# Designing a minibinder for a Borrelia DUF764 family protein

Target, a DUF764 family protein from Borrelia: MLIELEVILMHIIKILESFKEYAYDKGEISLDVINTYNHPYLIQNINTQESNIIAFKFVSEDGLFKHNSHCGTFYDNICEFYINFQIFIISLVLNSNDPDAYNRMLILYSLFREFLHNRVNKYTLKDAHEFSYTKHLRIYIRPTSNMQNAGLITLKTKHSNSAYSASASFKAGIQISERKE

Starting binder: MKLSEKVREILEELSDKFDFKIRDIEDDDDDVEVEVVVDLYNPGKSRVVGNMLAMELNDDEDYDYDVTVTLRYDEEEGKWKLKLIVKRTKKN

All structures and binding changes here are computed predictions, not measurements.

## 1. p.Thr70Tyr

How does the binder fare with p.Thr70Tyr in strand 3?

Result: Predicted affinity falls. Thr70 hydrogen-bonds to the target's Asp62, and with tyrosine the binder cannot be placed reliably. The much longer side chain probably cannot put its hydroxyl in the same spot.

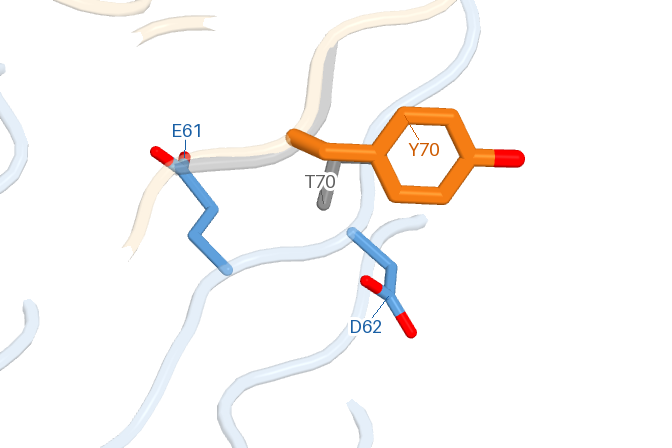
The p.Thr70Tyr swap beside target Glu61 and Asp62, with the old side chain gray, the new one orange and target residues blue. Throughout, dashed lines are the polar contacts of just the one model drawn; the discussion ignores those that don't recur across predictions.

## 2. p.Trp80Glu

What does p.Trp80Glu do in strand 4?

Result: The design ranks lower. Trp80 rests against the target's Asn38 and Phe58, while the glutamate variant has no dependable docking position. A smaller, charged group is likely a poor substitute for a broad aromatic face.

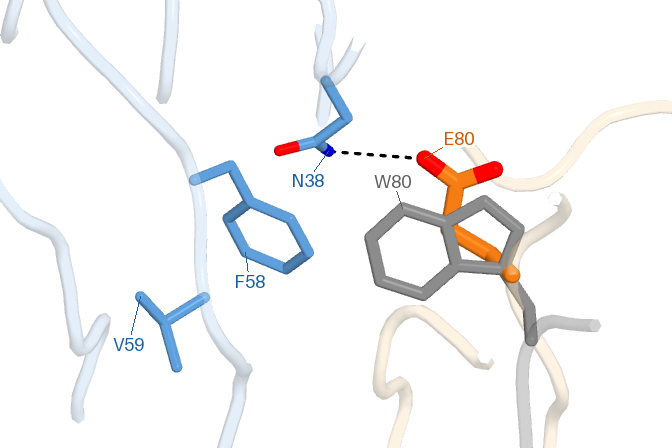
The p.Trp80Glu swap with target Asn38, Phe58 and Val59.

## 3. p.Val67Trp and p.Arg72His

What follows from p.Val67Trp and p.Arg72His, both in strand 3?

Result: Predicted affinity is lower. Val67 pairs backbone to backbone with the target's Phe65, and Arg72 lies against its Ser60. The variant's placement is uncertain. Tryptophan may crowd the paired strands, but the swaps' effects cannot be separated.

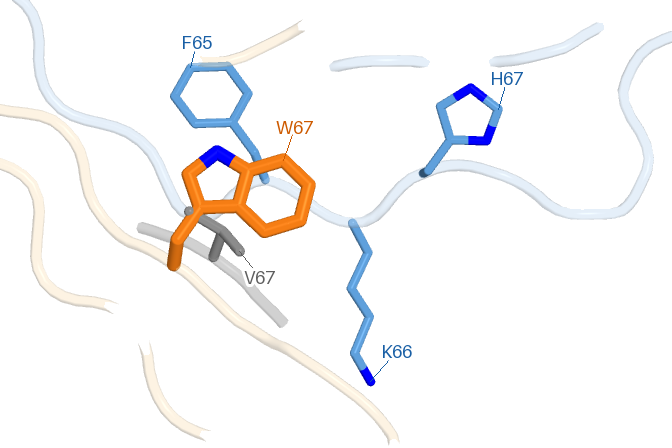
The p.Val67Trp swap near target Phe65, Lys66 and His67.

## 4. p.Val67Leu

How does p.Val67Leu compare at the same position?

Result: It is expected to hurt, and the binding mode is again unresolved. Valine's bond to target Phe65 uses only backbone, so its side chain may matter indirectly: compact and beta-branched, it favors a strand more than leucine does.

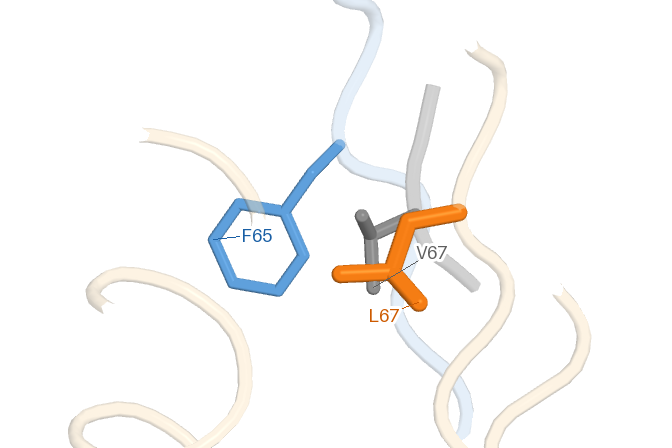
The p.Val67Leu swap beside target Phe65.

## 5. p.Ala54His

What happens with p.Ala54His in helix 2?

Result: Predicted affinity rises, and this becomes the working design. Alanine only grazes the target's Phe65. Histidine sits against Phe65 and Lys66 and hydrogen-bonds to the backbone of target His67, so its extra reach and polar ring plausibly explain the gain.

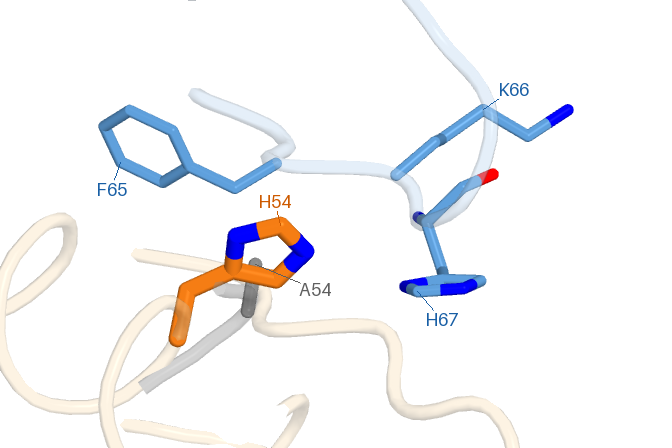
The p.Ala54His swap with target Phe65, Lys66 and His67.

## 6. p.Asp64Leu

Where does p.Asp64Leu, in strand 3, rank?

Result: It ranks lower than the working design. Asp64 both touches and hydrogen-bonds to the target's His67. Leucine keeps the contact but cannot make the bond, suggesting that this position prefers a polar group.

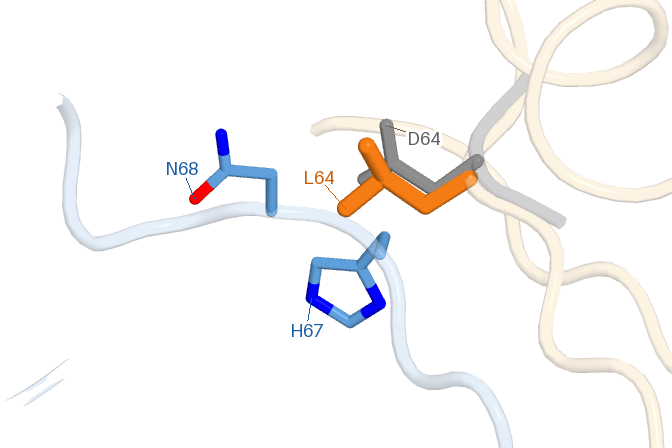
The p.Asp64Leu swap near target His67 and Asn68.

## 7. p.Lys45Pro and p.Leu71Val

What comes of p.Lys45Pro in helix 2 with p.Leu71Val in strand 3?

Result: Predicted affinity falls sharply. Position 45 loses its salt bridge to target Glu4, and proline may also distort the helix. Val71 keeps the backbone bond to target Glu61 but no longer reaches Phe58. Binder Arg47 leaves target Leu2, and new contacts elsewhere, including its salt bridge to Glu61, evidently do not compensate.

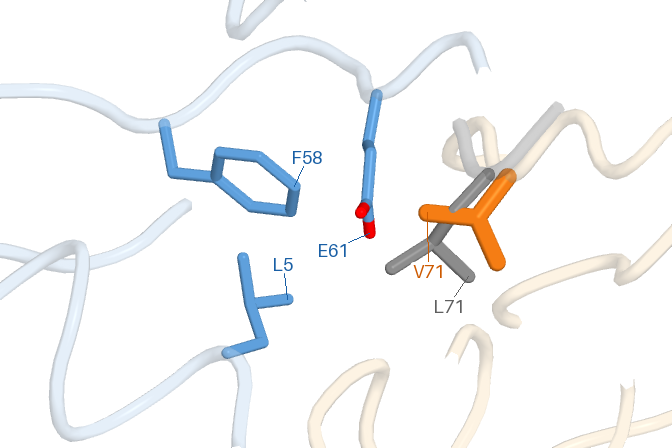
The p.Leu71Val swap with target Leu5, Phe58 and Glu61.

## 8. p.Gly44Asn and p.Arg47Lys

How do p.Gly44Asn and p.Arg47Lys fare together in helix 2?

Result: The pair ranks higher and is carried forward. Where glycine only skims the target, Asn44 meets Glu4 and Glu6, hydrogen-bonding to Glu6 and to the backbone of Leu5 and Glu6. Lys47 retains arginine's contacts with target Leu2, Glu61, Phe81 and the Ile3 backbone, and adds a salt bridge to Glu61. Either swap could contribute. Meanwhile, binder Val69 settles against target Gly63, and binder Leu71 slips off target Phe58.

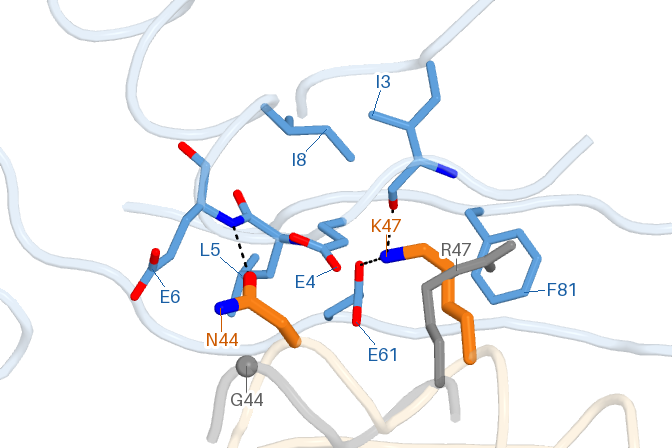
The p.Gly44Asn and p.Arg47Lys swaps among target Ile3, Glu4, Leu5, Glu6, Glu61 and Phe81.

## 9. p.Ser46Asp and p.His54Thr

What is the effect of p.Ser46Asp and p.His54Thr, both in helix 2?

Result: Predicted affinity is higher, and both enter the working design. Asp46 trades serine's hydrogen bond to target Glu61 for a potentially repulsive pairing of negative charges. Thr54 stays against target Phe65 but gives up Lys66 and His67. These contacts do not explain the improvement.

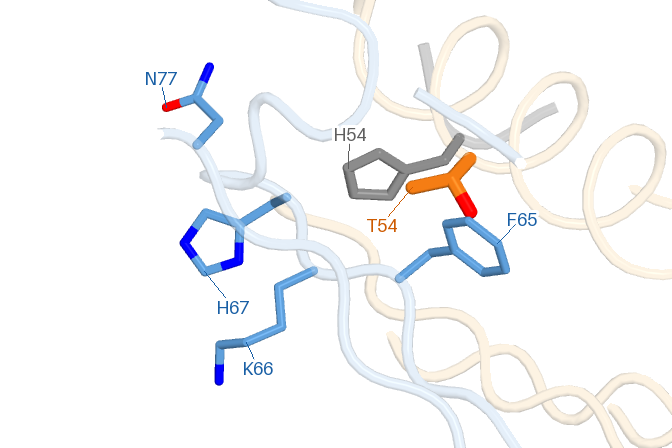
The p.His54Thr swap near target Phe65, Lys66, His67 and Asn77.

## 10. p.Lys45Val and p.Asp64Met

What about p.Lys45Val in helix 2 plus p.Asp64Met in strand 3?

Result: The design ranks much lower, with no trustworthy bound arrangement. Lys45 by now only brushes target Glu4, and Asp64 lies against target His67. Both swaps exchange a charge for a hydrophobic group, which may suit neither polar neighbor.

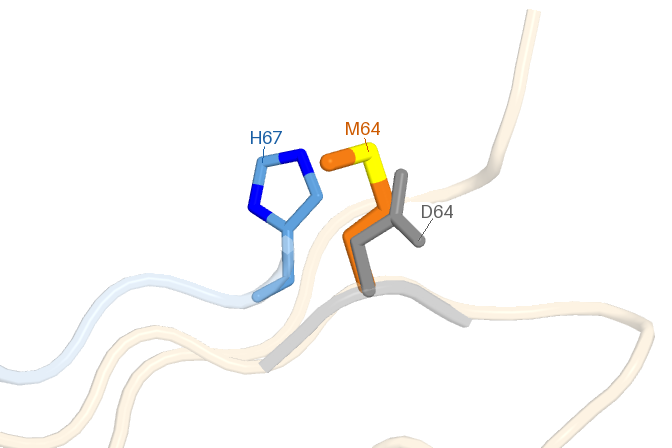
The p.Asp64Met swap near target His67, overlaid on the earlier design's pose.

## 11. p.Asn58His and p.Tyr73Phe

How does the design respond to p.Asn58His in helix 2 and p.Tyr73Phe in strand 3?

Result: The pair is expected to hurt. His58 touches the target's His67, as asparagine does. Phe73 remains at the fringe of target Val59 and also grazes Asn38. Such similar contacts leave the decline unexplained.

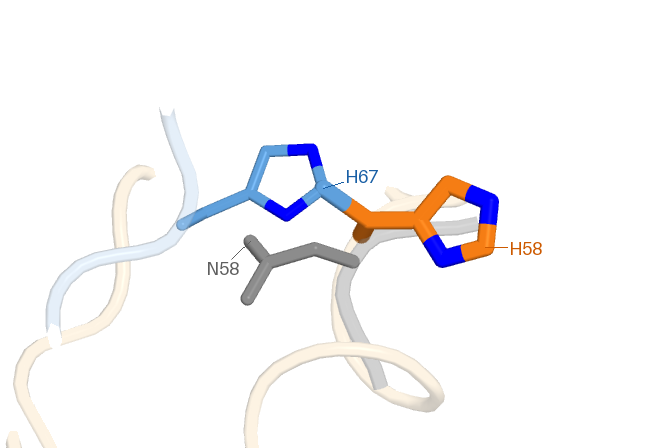
The p.Asn58His swap beside target His67.

## 12. p.Pro43Leu and p.Asp66Gly

What do p.Pro43Leu in helix 2 and p.Asp66Gly in strand 3 bring?

Result: Predicted affinity is far lower, and the docking becomes unreliable. Pro43 has only slight contact with target Leu5, whereas Asp66 lies against target Lys66 and hydrogen-bonds to His67, including its backbone. Glycine removes that side chain and may loosen the strand, making it the likelier cause, though neither swap is tested alone.

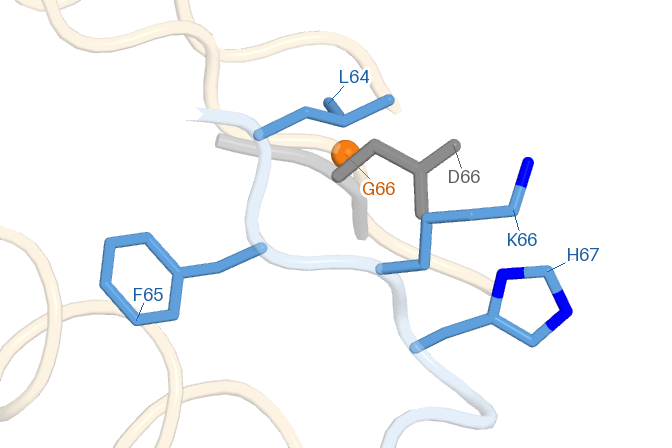
The p.Asp66Gly swap near target Leu64, Phe65, Lys66 and His67, overlaid on the earlier design's pose.

## 13. p.Asn44Ser and p.Leu71Met

Where does p.Asn44Ser in helix 2 rank alongside p.Leu71Met in strand 3?

Result: This design ranks lower. Ser44 still hydrogen-bonds to target Glu6 but loses the Glu4 contact and the bonds to the Leu5 and Glu6 backbone. Met71 keeps its backbone bond to target Glu61 and reaches Phe58, while binder Val48 and Thr54 pick up target Leu2 and Lys66, respectively. Asparagine's lost bonds may outweigh these gains.

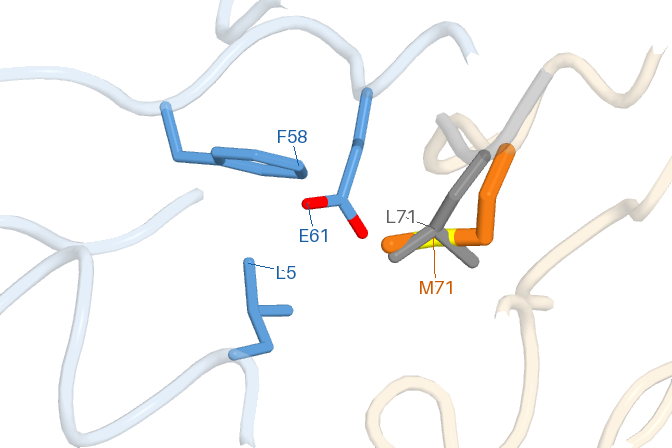
The p.Leu71Met swap with target Leu5, Phe58 and Glu61.

## 14. p.Val69Ala and p.Leu71Met

What happens when p.Val69Ala accompanies p.Leu71Met in strand 3?

Result: Predicted affinity falls steeply, and no clear binding mode emerges. Val69 pairs with the backbone of target Gly63 and nestles against Gly63 and Phe65; Leu71 pairs with target Glu61. Since design 13 still docks with Met71, trimming valine's hydrophobic side chain is the stronger suspect.

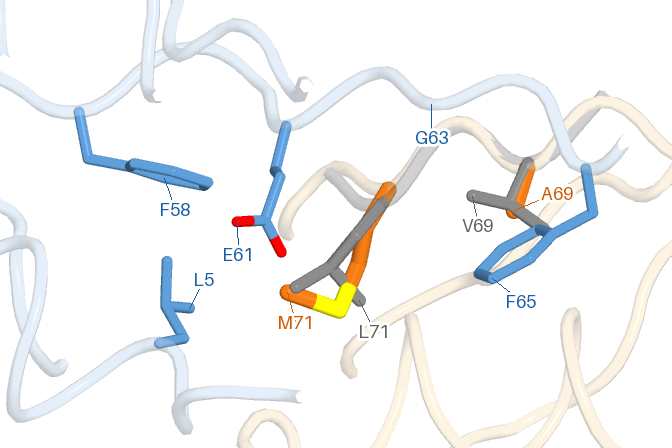
The p.Val69Ala and p.Leu71Met swaps near target Phe58, Glu61, Gly63 and Phe65, overlaid on the earlier design's pose.

## 15. p.Asn58Ser and p.Leu71Tyr

How do p.Asn58Ser in helix 2 and p.Leu71Tyr in strand 3 compare with the working design?

Result: They are expected to hurt considerably, and the complex is poorly defined. Serine may fall short of target His67, which Asn58 touches, or bulky tyrosine may disturb Leu71's backbone pairing with target Glu61.

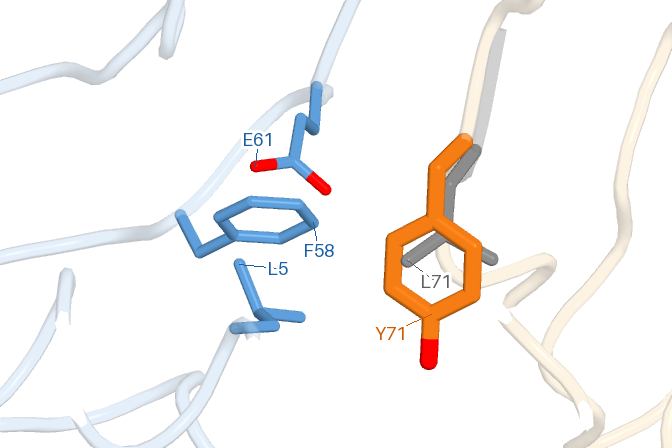
The p.Leu71Tyr swap near target Leu5, Phe58 and Glu61, overlaid on the earlier design's pose.

## 16. p.Asp46Ser and p.Lys47Arg

What follows when p.Asp46Ser and p.Lys47Arg restore the starting residues in helix 2?

Result: Predicted affinity is lower. Ser46 regains its hydrogen bond to target Glu61. Arg47 keeps lysine's contacts, including the salt bridge, and adds target Phe65, while binder Asn51 loses target Leu2. The mostly favorable contact changes do not account for the drop.

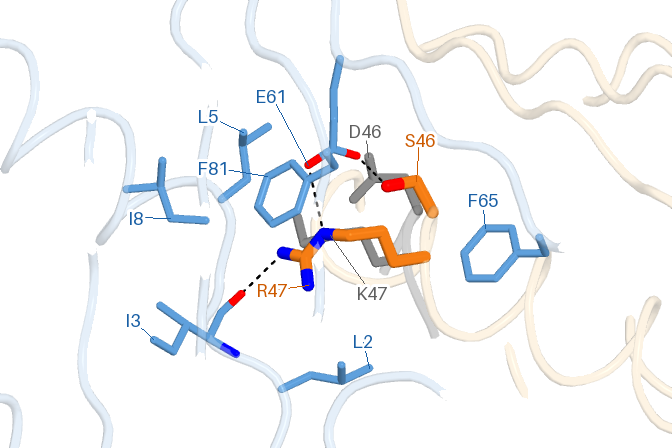
The p.Asp46Ser and p.Lys47Arg swaps among target Leu2, Ile3, Glu61, Phe65 and Phe81.

## 17. p.Asp46Lys and p.Leu71Met

How does p.Asp46Lys in helix 2 fare with p.Leu71Met in strand 3?

Result: The design ranks far lower and cannot be docked with confidence. Asp46 sits near the target's Glu61, whose backbone pairs with Leu71. Lysine might seem the natural partner for that glutamate, but it could disturb binder Lys47's salt bridge. That is speculative, since Met71 may also contribute.

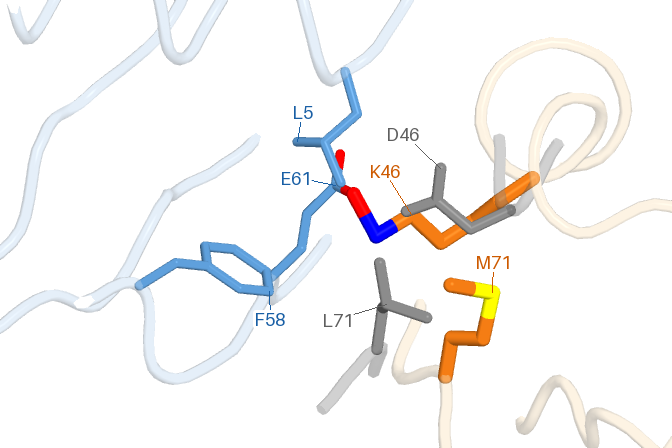
The p.Asp46Lys and p.Leu71Met swaps with target Leu5, Phe58 and Glu61.

## 18. p.Pro43Ser

What does p.Pro43Ser do in helix 2?

Result: Predicted affinity is essentially unchanged, and the working design keeps proline. Both residues only skim the target's Leu5, consistent with a peripheral position. A new contact between binder Glu75 and target Pro40 brings no evident benefit.

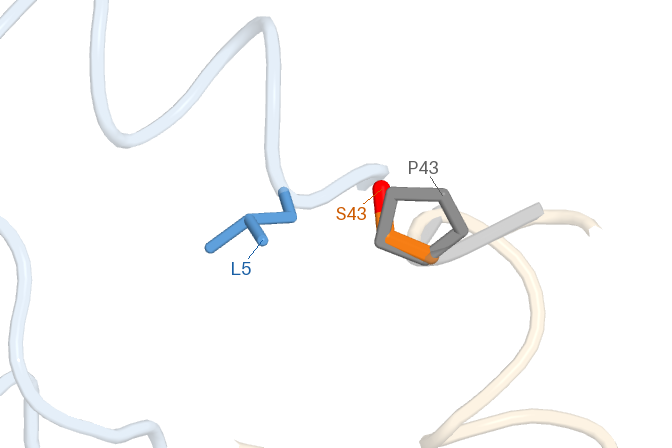
The p.Pro43Ser swap beside target Leu5.

## What the target wants from a binder

The best overall is design 9, which differs from the start by p.Gly44Asn, p.Ser46Asp, p.Arg47Lys and p.Ala54Thr. Its predicted affinity is far higher, and its interface is modelled with confidence.

Final binder: MKLSEKVREILEELSDKFDFKIRDIEDDDDDVEVEVVVDLYNPNKDKVVGNMLTMELNDDEDYDYDVTVTLRYDEEEGKWKLKLIVKRTKKN

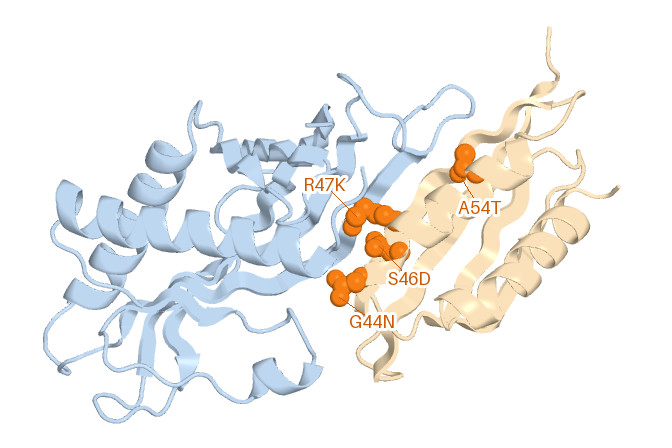
The final complex, with the target pale blue, the binder pale orange and side chains that differ from the start as orange spheres.

The predictions favor a binder strand whose residues 65, 67, 69 and 71 pair with the backbone of target His67, Phe65, Gly63 and Glu61. Compact valines suit binder positions 67 and 69, and leucine suits 71. Short polar side chains complete the strand: binder Asp64 and Asp66 at target His67, and binder Thr70 at target Asp62. Nearby, the binder's aromatic Trp80 covers target Asn38 and Phe58.

On binder helix 2, they favor Asn44 bonding to the target's Leu5 and Glu6 backbone, Lys47 bridging to target Glu61, and Asn51 and Thr54 against target Phe65. Binder Asp46 belongs to the best combination despite its charge, though its own contribution is unknown.

The predictions argue against larger residues at binder positions 67 and 70, leucine at 64 and glutamate at 80. Evidence from paired swaps also cautions against shrinking 44, 66 or 69, making 45 nonpolar, replacing Asn58 or Leu71, or putting lysine at 46.